# Designing a nanobody against NXNL2

Our target is human nucleoredoxin-like protein 2 (NXNL2).

Target sequence: MVDILGERHLVTCKGATVEAEAALQNKVVALYFAAARCAPSRDFTPLLCDFYTALVAEARRPAPFEVVFVSADGSSQEMLDFMRELHGAWLALPFHDPYRHELRKRYNVTAIPKLVIVKQNGEVITNKGRKQIRERGLACFQDWVEAADIFQNFSV

Starting nanobody, numbered sequentially along the chain: QLQLVESGGGLVQPGGSLRLSCEASGFTFSDYAMGWYRQAPGKQRELVAFITSGGSTNYADSVKGRFTISRDNAKNTVYLQMNSLRPEDTAIYYCAAGEYTIVWDSGSYEVTYDYWGKGTPVTVSS

The two are predicted to dock like this:
């Protein structure tokens, strides 16, 4: 993840700061563009949470997978409340980081929610992550991890 | 893959009622927005109603108050209850499944339908 989030910091729902490099290295990364007041985002977030929880949080061997929330919320408090209410135990770009807008432009995100699955160098594996999770569930992760050339034991 | 099969169409007199059903085969039915569209001969396909995965509904002005969309996630089925039918409701009715989004700059809904049924014909005639 060095190429697109390199020296940046990410935040947890409790406001703790982590280094993007350390948190994301050797993982498939999902960029999640969403907002608290967006009804389709609120409808999808629980499904993404279930997917993440099964792969990472409750797995015997956690998958090499991380979600980075890129908020379109109007305030830091709305962003954090959304994360606490519906999100899994994943990460976010800080609300005040202007890079939120650069990522939207880079991946041509014109509507939300959007789930873009990327390699370590920021190359798109798929911009249809939302659809793939809905249609294939956990099985879609095997395709993502193969496309990312990551070799790590995990439970699927 | 998600597959959609409509039923319940037929011939009905003006003022009558029909209930269309659309059964989906797929384990993620509850995560889709579902819509009913119709196409009369010589016309473009038009939205009749849609229902979000969260249960919110939207209707074309021409059918408001007469038609009701609903879903039963346990049966993987979406319904269209059509009351007070008129000859202009004559069309082939299609079930569709897809994603709904909010367009960032405008805040408008956008629906992208990935799956369509084959359609069920409805004729409203004396």
């Amino acid at each position: 993840m060095v190429d697109i989030l390199g020296e940046r910091h990410l935040v947890t729902c409790k406001g703790a700061t982590v280094e993007a490099e350390a948190a994301l290295q050797n993982k498939v990364v999902a960029l999640y563009f969403a907002a608290a007041r967006c009804a389709p985002s609120r409808d999808f977030t629980p499904l993404l949470c279930d997917f993440y929880t099964a792969l990472v949080a409750e797995a015997r061997r956690p998958a090499p997978f991380e979600v980075v929330f890129v908020s379109a919320d109007g305030s830091s408090q709305e962003m954090l409340d959304f994360m606490r209410e519906l999100h899994g135990a994943w990460l976010a770009l800080p609300f005040h980081d202007p890079y939120r807008h650069e990522l939207r432009k880079r991946y041509n995100v014109t509507a939300i929610p959007k789930l873009v699955i990327v390699k370590q160098n920021g190359e798109v594996i798929t911009n249809k992550g939302r659809k793939q999770i809905r249609e294939r569930g956990l099985a879609c992760f095997q395709d993502w991890v193969e496309a990312a050339d990551i070799f790590q034991n995990f439970s699927v | 893959q998600l597959q959609l099969v409509e039923s319940g169409g037929g011939l009905v007199q003006p003022g009558g009622s029909l209930r269309l059903s659309c059964e989906a085969s797929g384990f993620t039915f509850s995560d889709y927005a579902m819509g009913w569209y119709r196409q009369a001969p010589g016309k473009q396909r038009e939205l009749v109603a849609f229902i979000t995965s969260g249960g919110s509904t939207n209707y074309a002005d021409s059918v408001k108050g007469r038609f009701t969309i609903s879903r039963d996630n346990a049966k993987n089925t979406v319904y269209l209850q059509m009351n007070s039918l008129r000859p202009e409701d004559t069309a082939i009715y299609y079930c569709a499944a897809g994603e709904y989004t909010i367009v960032w700059d405008s805040g408008s809904y956008e629906v992208t339908y990935d799956y369509w049924g084959k359609g069920t014909p409805v004729t409203v005639s004396s």

Every structure and binding effect we discuss is computed, and none is measured.

## CDR3 beside the target's loop, and CDR2 beside a helix

In round 1, we give the binder V103->E + S108->K, and predicted binding is essentially unchanged. Like valine, glutamate at 103 only grazes target T110 and A111, while position 108 finds no lasting partner with either side chain. Neither new charge has anything to pair with, and binder E99 and Y100 lose some contact with target R130. We keep the starting design.

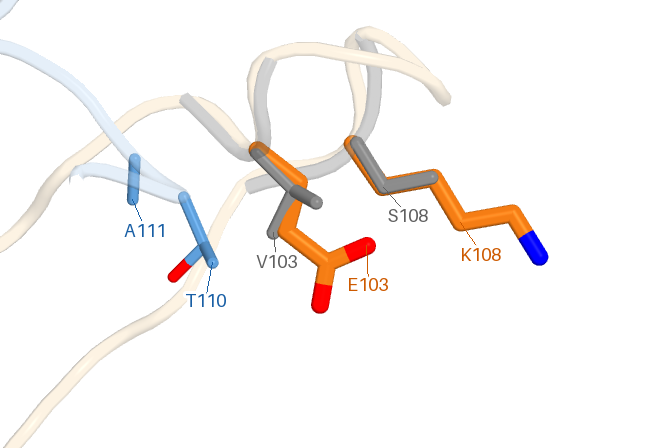
Binder V103->E + S108->K is shown with target T110 and A111, with old side chains in gray, new ones in orange and target residues in blue. Throughout, dashed lines are the polar contacts of just the one model drawn; the text follows the consensus of the predictions, so the two can differ.

Round 2 tries V103->T alone, which is predicted to stabilize the complex. Threonine keeps valine's branched shape but trades a methyl for a hydroxyl. It still just brushes target T110 and A111, but its binder neighbor W104 now rests against T110, so the benefit may be indirect. This becomes the running best.

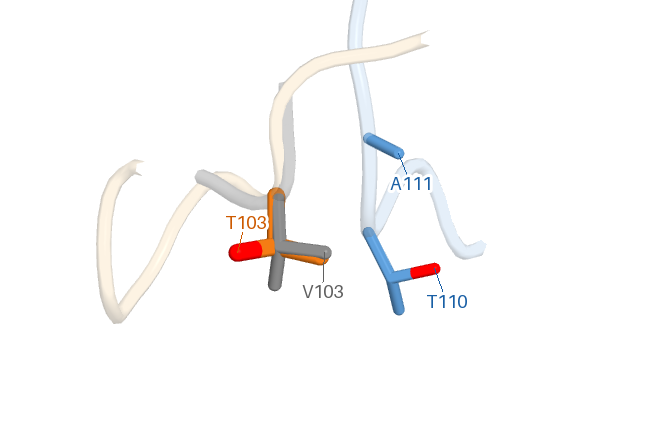
Binder V103->T is shown beside target T110 and A111.

With T103->E + E110->Q, round 3 comes out about level. Both binder positions stay at the fringe of the site, near target A111. Elsewhere, contacts appear with target R134 and P113 while others vanish at R130 and T110, perhaps an even trade. We carry neither replacement forward.

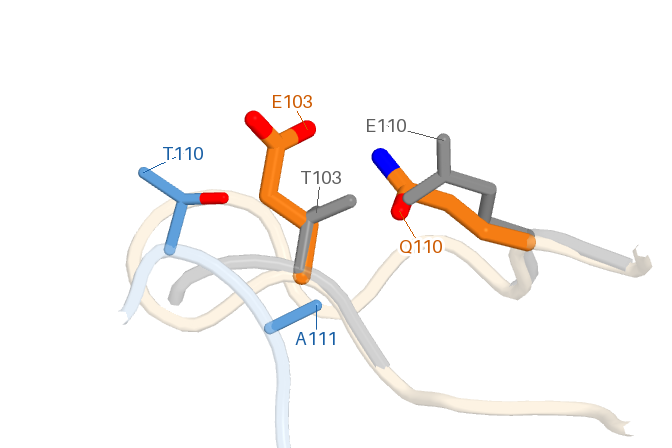
Binder T103->E + E110->Q appears with target T110 and A111.

Round 4 pairs S53->M + T103->E and is predicted to diminish binding. In CDR2, the serine hydroxyl donates a hydrogen bond to target D43; methionine can only lie against that aspartate. The lost bond is a plausible cost, but position 103 changes too, even though its contacts look the same. The running best stands.

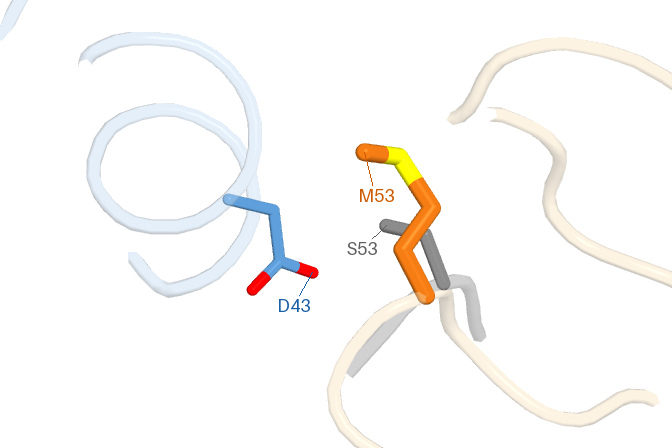
Binder S53->M is shown next to target D43.

In round 5, T103->Q is far superior by the score. Glutamine offers a longer, neutral polar side chain, yet it skims target T110 and A111 just as threonine does. Binder W104 even loses the snug fit against T110 gained in round 2. The contacts do not explain this large gain, but Q103 enters the running best.

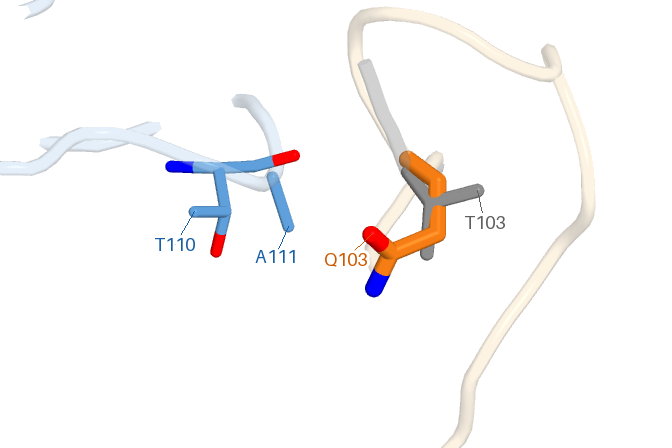
Binder T103->Q appears alongside target T110 and A111.

Round 6 brings Q103->E + E110->T, predicted to be slightly harmful. Glutamate is nearly glutamine's shape and makes the same glancing contacts, and binder position 110 has no regular partner before or after. The charge at 103 might matter, but we cannot separate the two replacements. We stay with Q103 and E110.

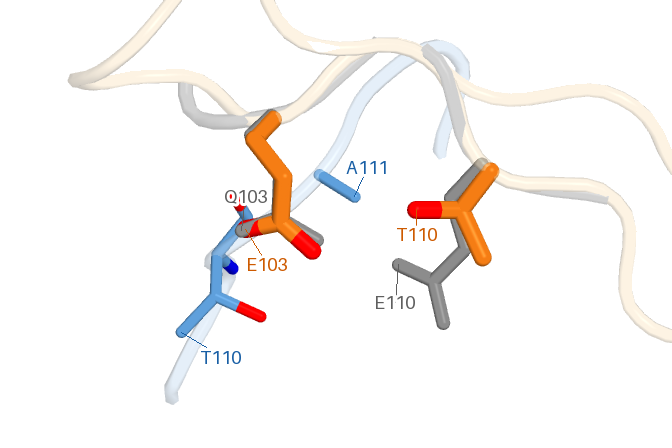
Binder Q103->E + E110->T is shown with target T110 and A111.

## The surface from C38 to L47, and the helix carrying R130 and R134

For round 7, S53->Y + I102->M is predicted to boost binding slightly. Binder S53, by now only faintly in touch with target D43, gives way to a ring that reaches target L47. At 102, flexible methionine keeps the contact with target C38, shifts from P40 to I112, and preserves the backbone hydrogen bond with I112. Binder Y109 also settles against target A39 and P40. A better nonpolar fit may be the reason, and both replacements go forward.

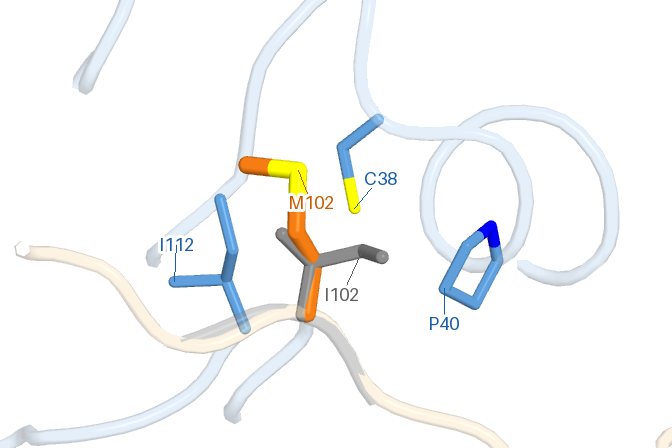
Binder I102->M is shown among target C38, P40 and I112.

Round 8 combines S56->R + Q103->V + Y113->F and is predicted to be harmless, with no clear gain. Arginine reaches target A39, which serine does not; position 103 remains peripheral, and 113 stays out of contact. Meanwhile, binder D31 slips off target L47, T101 leaves target A111, and D114 loses its salt bridge to target R134. Gains and losses may cancel, and we leave the running best alone.

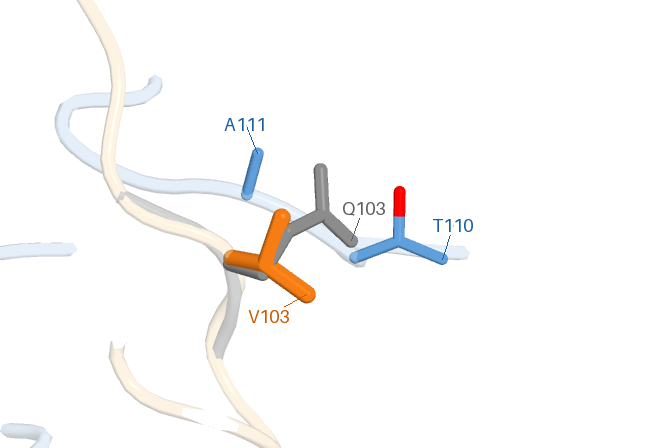
Binder Q103->V is shown near target T110 and A111.

In round 9, E99->Q + Y100->Q + D114->W + Y115->N is predicted to destabilize the complex severely. Binder Q99 still lies against target R130 and R134, but a neutral amide cannot keep the salt bridge to R134. Tryptophan at 114 forfeits salt bridges to target K131 and R134, and asparagine at 115 drops the hydrogen bond to target E135. Binder Q100 retains tyrosine's contacts. Removing acids opposite this basic patch is a likely cause, though no replacement is isolated. We discard the set.

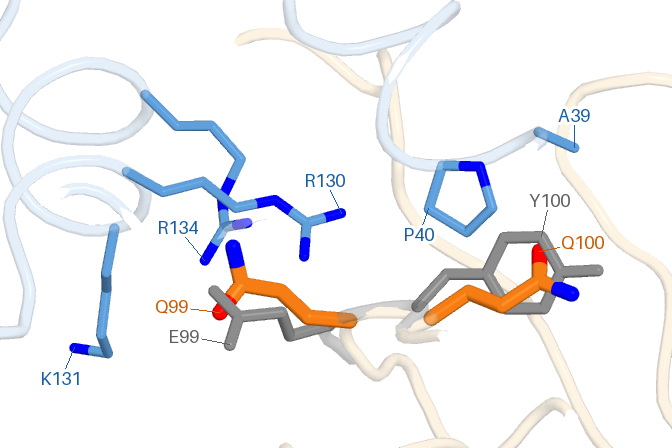
Binder E99->Q + Y100->Q appears with target A39, P40, R130, K131 and R134.

Round 10, Y53->R + M102->I + Q103->E, is far inferior by the score. Arginine exchanges the ring's contact with target L47 for a hydrogen bond to the backbone of target D43. Isoleucine moves back from target I112 to P40, and 103 stays marginal. Binder D31 also loses target L47 and its salt bridges to R130 and R134, so the damage may spread into CDR1. None of this is kept.

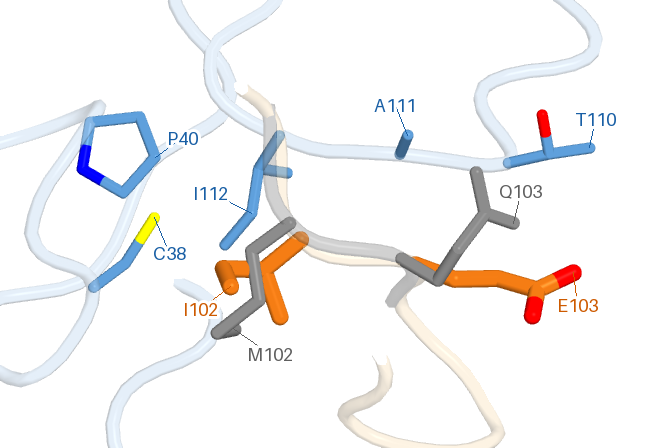
Binder M102->I + Q103->E is shown with target C38, P40, T110, A111 and I112.

Round 11 introduces D31->F + G54->K + Y100->T + D105->Y, predicted to diminish binding greatly. Phenylalanine at 31 still meets target L47 and R134 but gives up F44 and the salt bridges to R130 and R134. Position 100 loses its backbone hydrogen bond to target R130, and tyrosine at 105 replaces a salt bridge to target R104 with a hydrogen bond and close contact. Lysine at 54 trades a backbone hydrogen bond to target D43 for a salt bridge, apparently too little compensation. Again, lost acids accompany a large decline, and we keep the round 7 design.

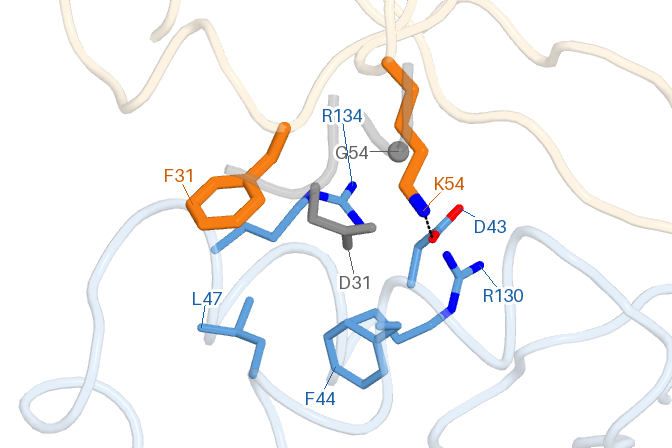
Binder D31->F + G54->K appears with target D43, F44, L47, R130 and R134.

## CDR1 and the rim of the site

In round 12, S30->R + S56->R + Q103->V + D105->P + Y113->F is predicted to be helpful. Serine at 30 hardly reaches the target, whereas arginine lies along target L47, hydrogen-bonds to the backbone of P46 and forms a salt bridge with D50. Binder R56 meets target A39, proline at 105 gives up the salt bridge to target R104, and 103 and 113 gain no contacts. Since three of these replacements are neutral together in round 8, R30 is the likeliest contributor, though it is not isolated here. All five join the running best.

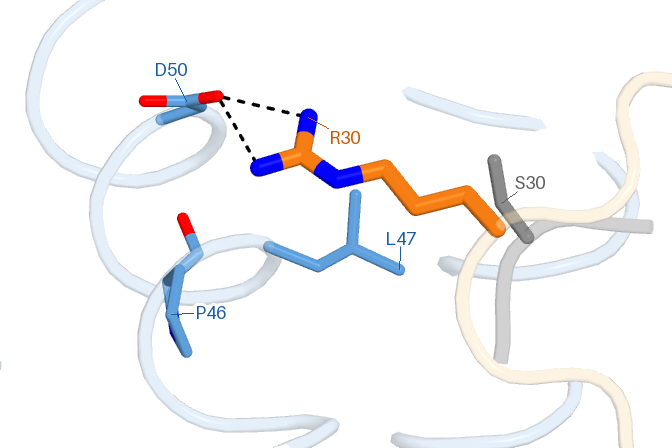
Binder S30->R is shown beside target P46, L47 and D50.

Round 13 tests T28->N + P105->D, and predicted binding holds steady. Asparagine comes just within reach of target L47 and R134, where threonine has no lasting contact. Aspartate restores the salt bridge to target R104, and binder W104 picks up target F33 and V109. Added contacts, we see, need not improve the prediction. The running best is unchanged.

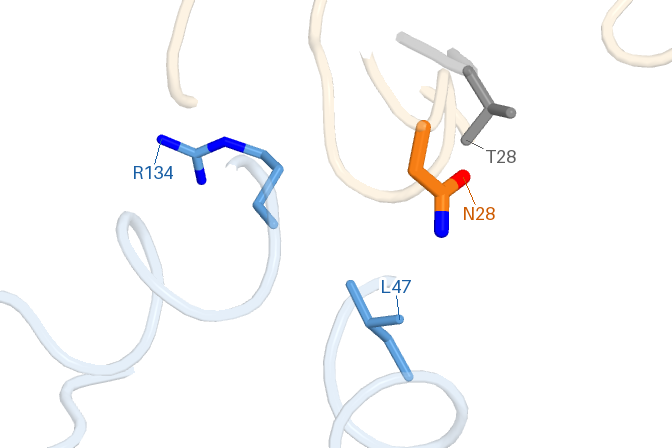
Binder T28->N appears near target L47 and R134.

The single replacement in round 14, Y53->K, is predicted to be very harmful. The tyrosine, which now leans on target D43, gives way to a positive charge close to target R134. Binder R30 also loses its hold on target L47 and D50, and new polar contacts elsewhere do not compensate. Repulsion and loss of the ring probably both matter. Arginine here also belongs to a much poorer design in round 10, and we retain Y53.

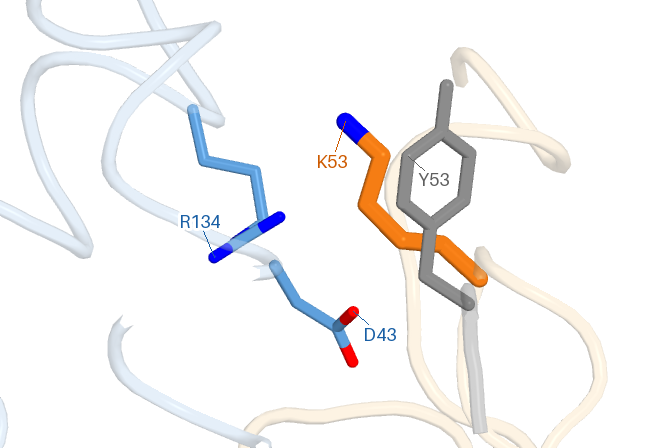
Binder Y53->K is shown with target D43 and R134.

Round 15 uses T28->K + P105->D, with a neutral predicted effect. Neither threonine nor lysine at 28 engages the target. The salt bridge to target R104 returns and binder R56 pairs with target D43, but binder Y53 leaves D43 and E99 loses its bridge to target R130. This looks like another even exchange, and we adopt neither replacement.

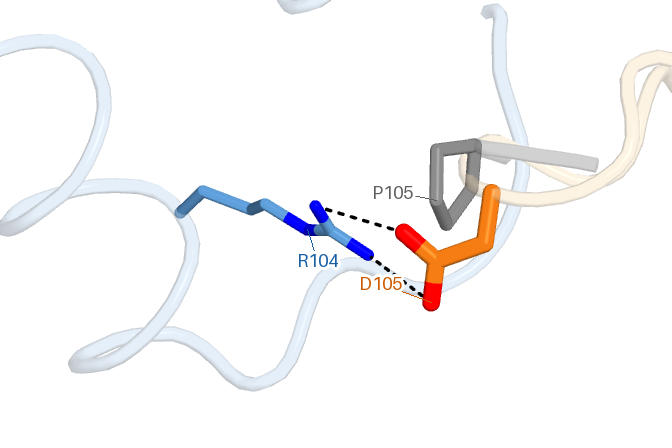
Binder P105->D is shown opposite target R104.

In round 16, F27->G + Y115->V is predicted to be harmless, though no better. Position 27 lacks a consistent partner as either phenylalanine or glycine. Valine at 115 loses tyrosine's hydrogen bond and close fit with target E135, suggesting that this contact is dispensable. That also points toward the other replacements as the trouble in round 9. The running best stays.

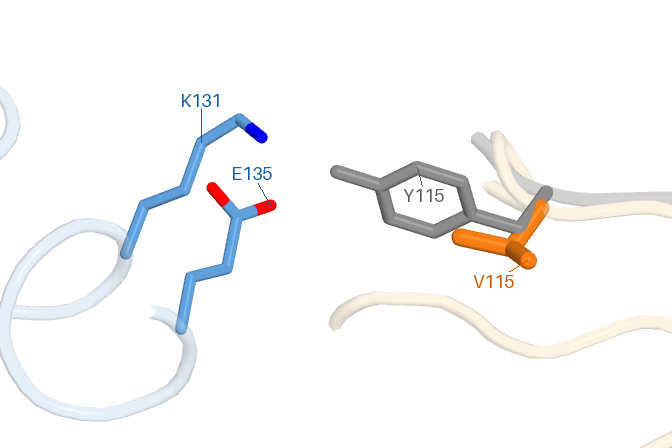
Binder Y115->V appears with target K131 and E135.

Round 17 makes only R30->W, which is predicted to destabilize the complex. Tryptophan merely grazes target L47 and R134, losing arginine's bonds to P46 and D50. Neighboring binder residues find new contacts, but D31 and E99 fit less closely against target R134. Bulk alone seems a poor substitute for arginine's reach and charge, so R30 remains.

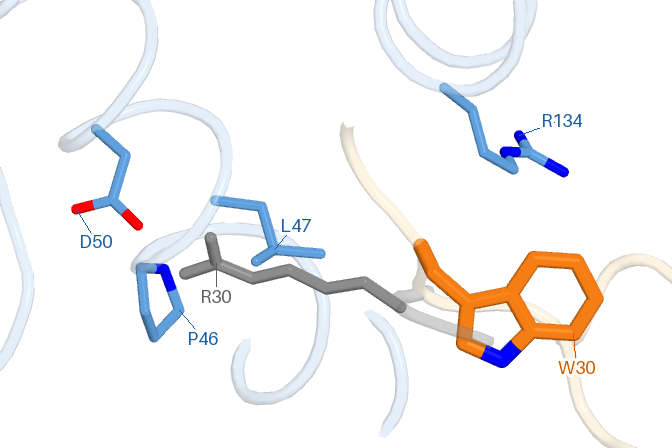
Binder R30->W is shown with target P46, L47, D50 and R134.

In round 18, F27->Y + P105->D is slightly superior by the score. Unlike phenylalanine, tyrosine lies against target E135, R136 and G137. Aspartate recovers the salt bridge to target R104, and binder W104 gains target V109. Because P105->D brings no net gain in rounds 13 and 15, Y27 may make the difference, although it is never tested alone. We keep both.

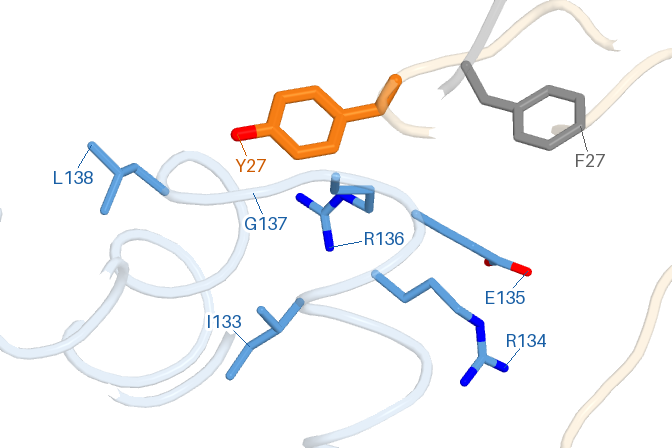
Binder F27->Y appears beside the target stretch from I133 to L138.

## The whole interface

The round 18 design is the overall best, far superior to the start by the score, with a confidently predicted interface. It carries F27->Y + S30->R + S53->Y + S56->R + I102->M + Y113->F, while positions 103 and 105 are back at their original residues.

Final sequence: QLQLVESGGGLVQPGGSLRLSCEASGYTFRDYAMGWYRQAPGKQRELVAFITYGGRTNYADSVKGRFTISRDNAKNTVYLQMNSLRPEDTAIYYCAAGEYTMVWDSGSYEVTFDYWGKGTPVTVSS

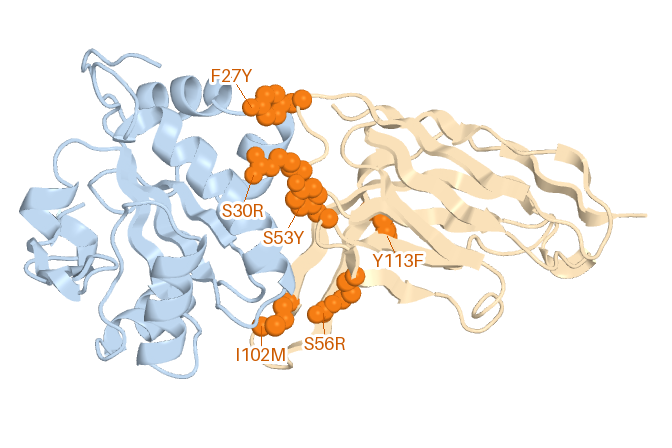
The whole final complex shows the target in pale blue and the binder in pale orange, with side chains that differ from the start as orange spheres.

So what does NXNL2 want from a binder? The predictions favor acids at binder 31 and 99, facing target R130 and R134, although the evidence comes from combined replacements. They favor arginine at 30, reaching past target L47 to D50, and tyrosine at 53 near target D43. Tyrosine at 27 may add a little at the rim.

In CDR3, the favored designs keep a nonpolar side chain at 102 against target C38, and Y100 against target P40. Binder W104, never replaced, nestles among target F33, A72, R104, V109 and I112. Backbone hydrogen bonds tie binder 102 and 104 to target I112 and T110. Between them, glutamine at 103 gives a large predicted gain in one setting, for reasons the contacts do not reveal. Binder positions 28, 105 and 115 appear more forgiving.

The predictions argue against a positive charge at binder 53, tryptophan at 30, and sets of replacements that strip away the acids facing the target's basic helix.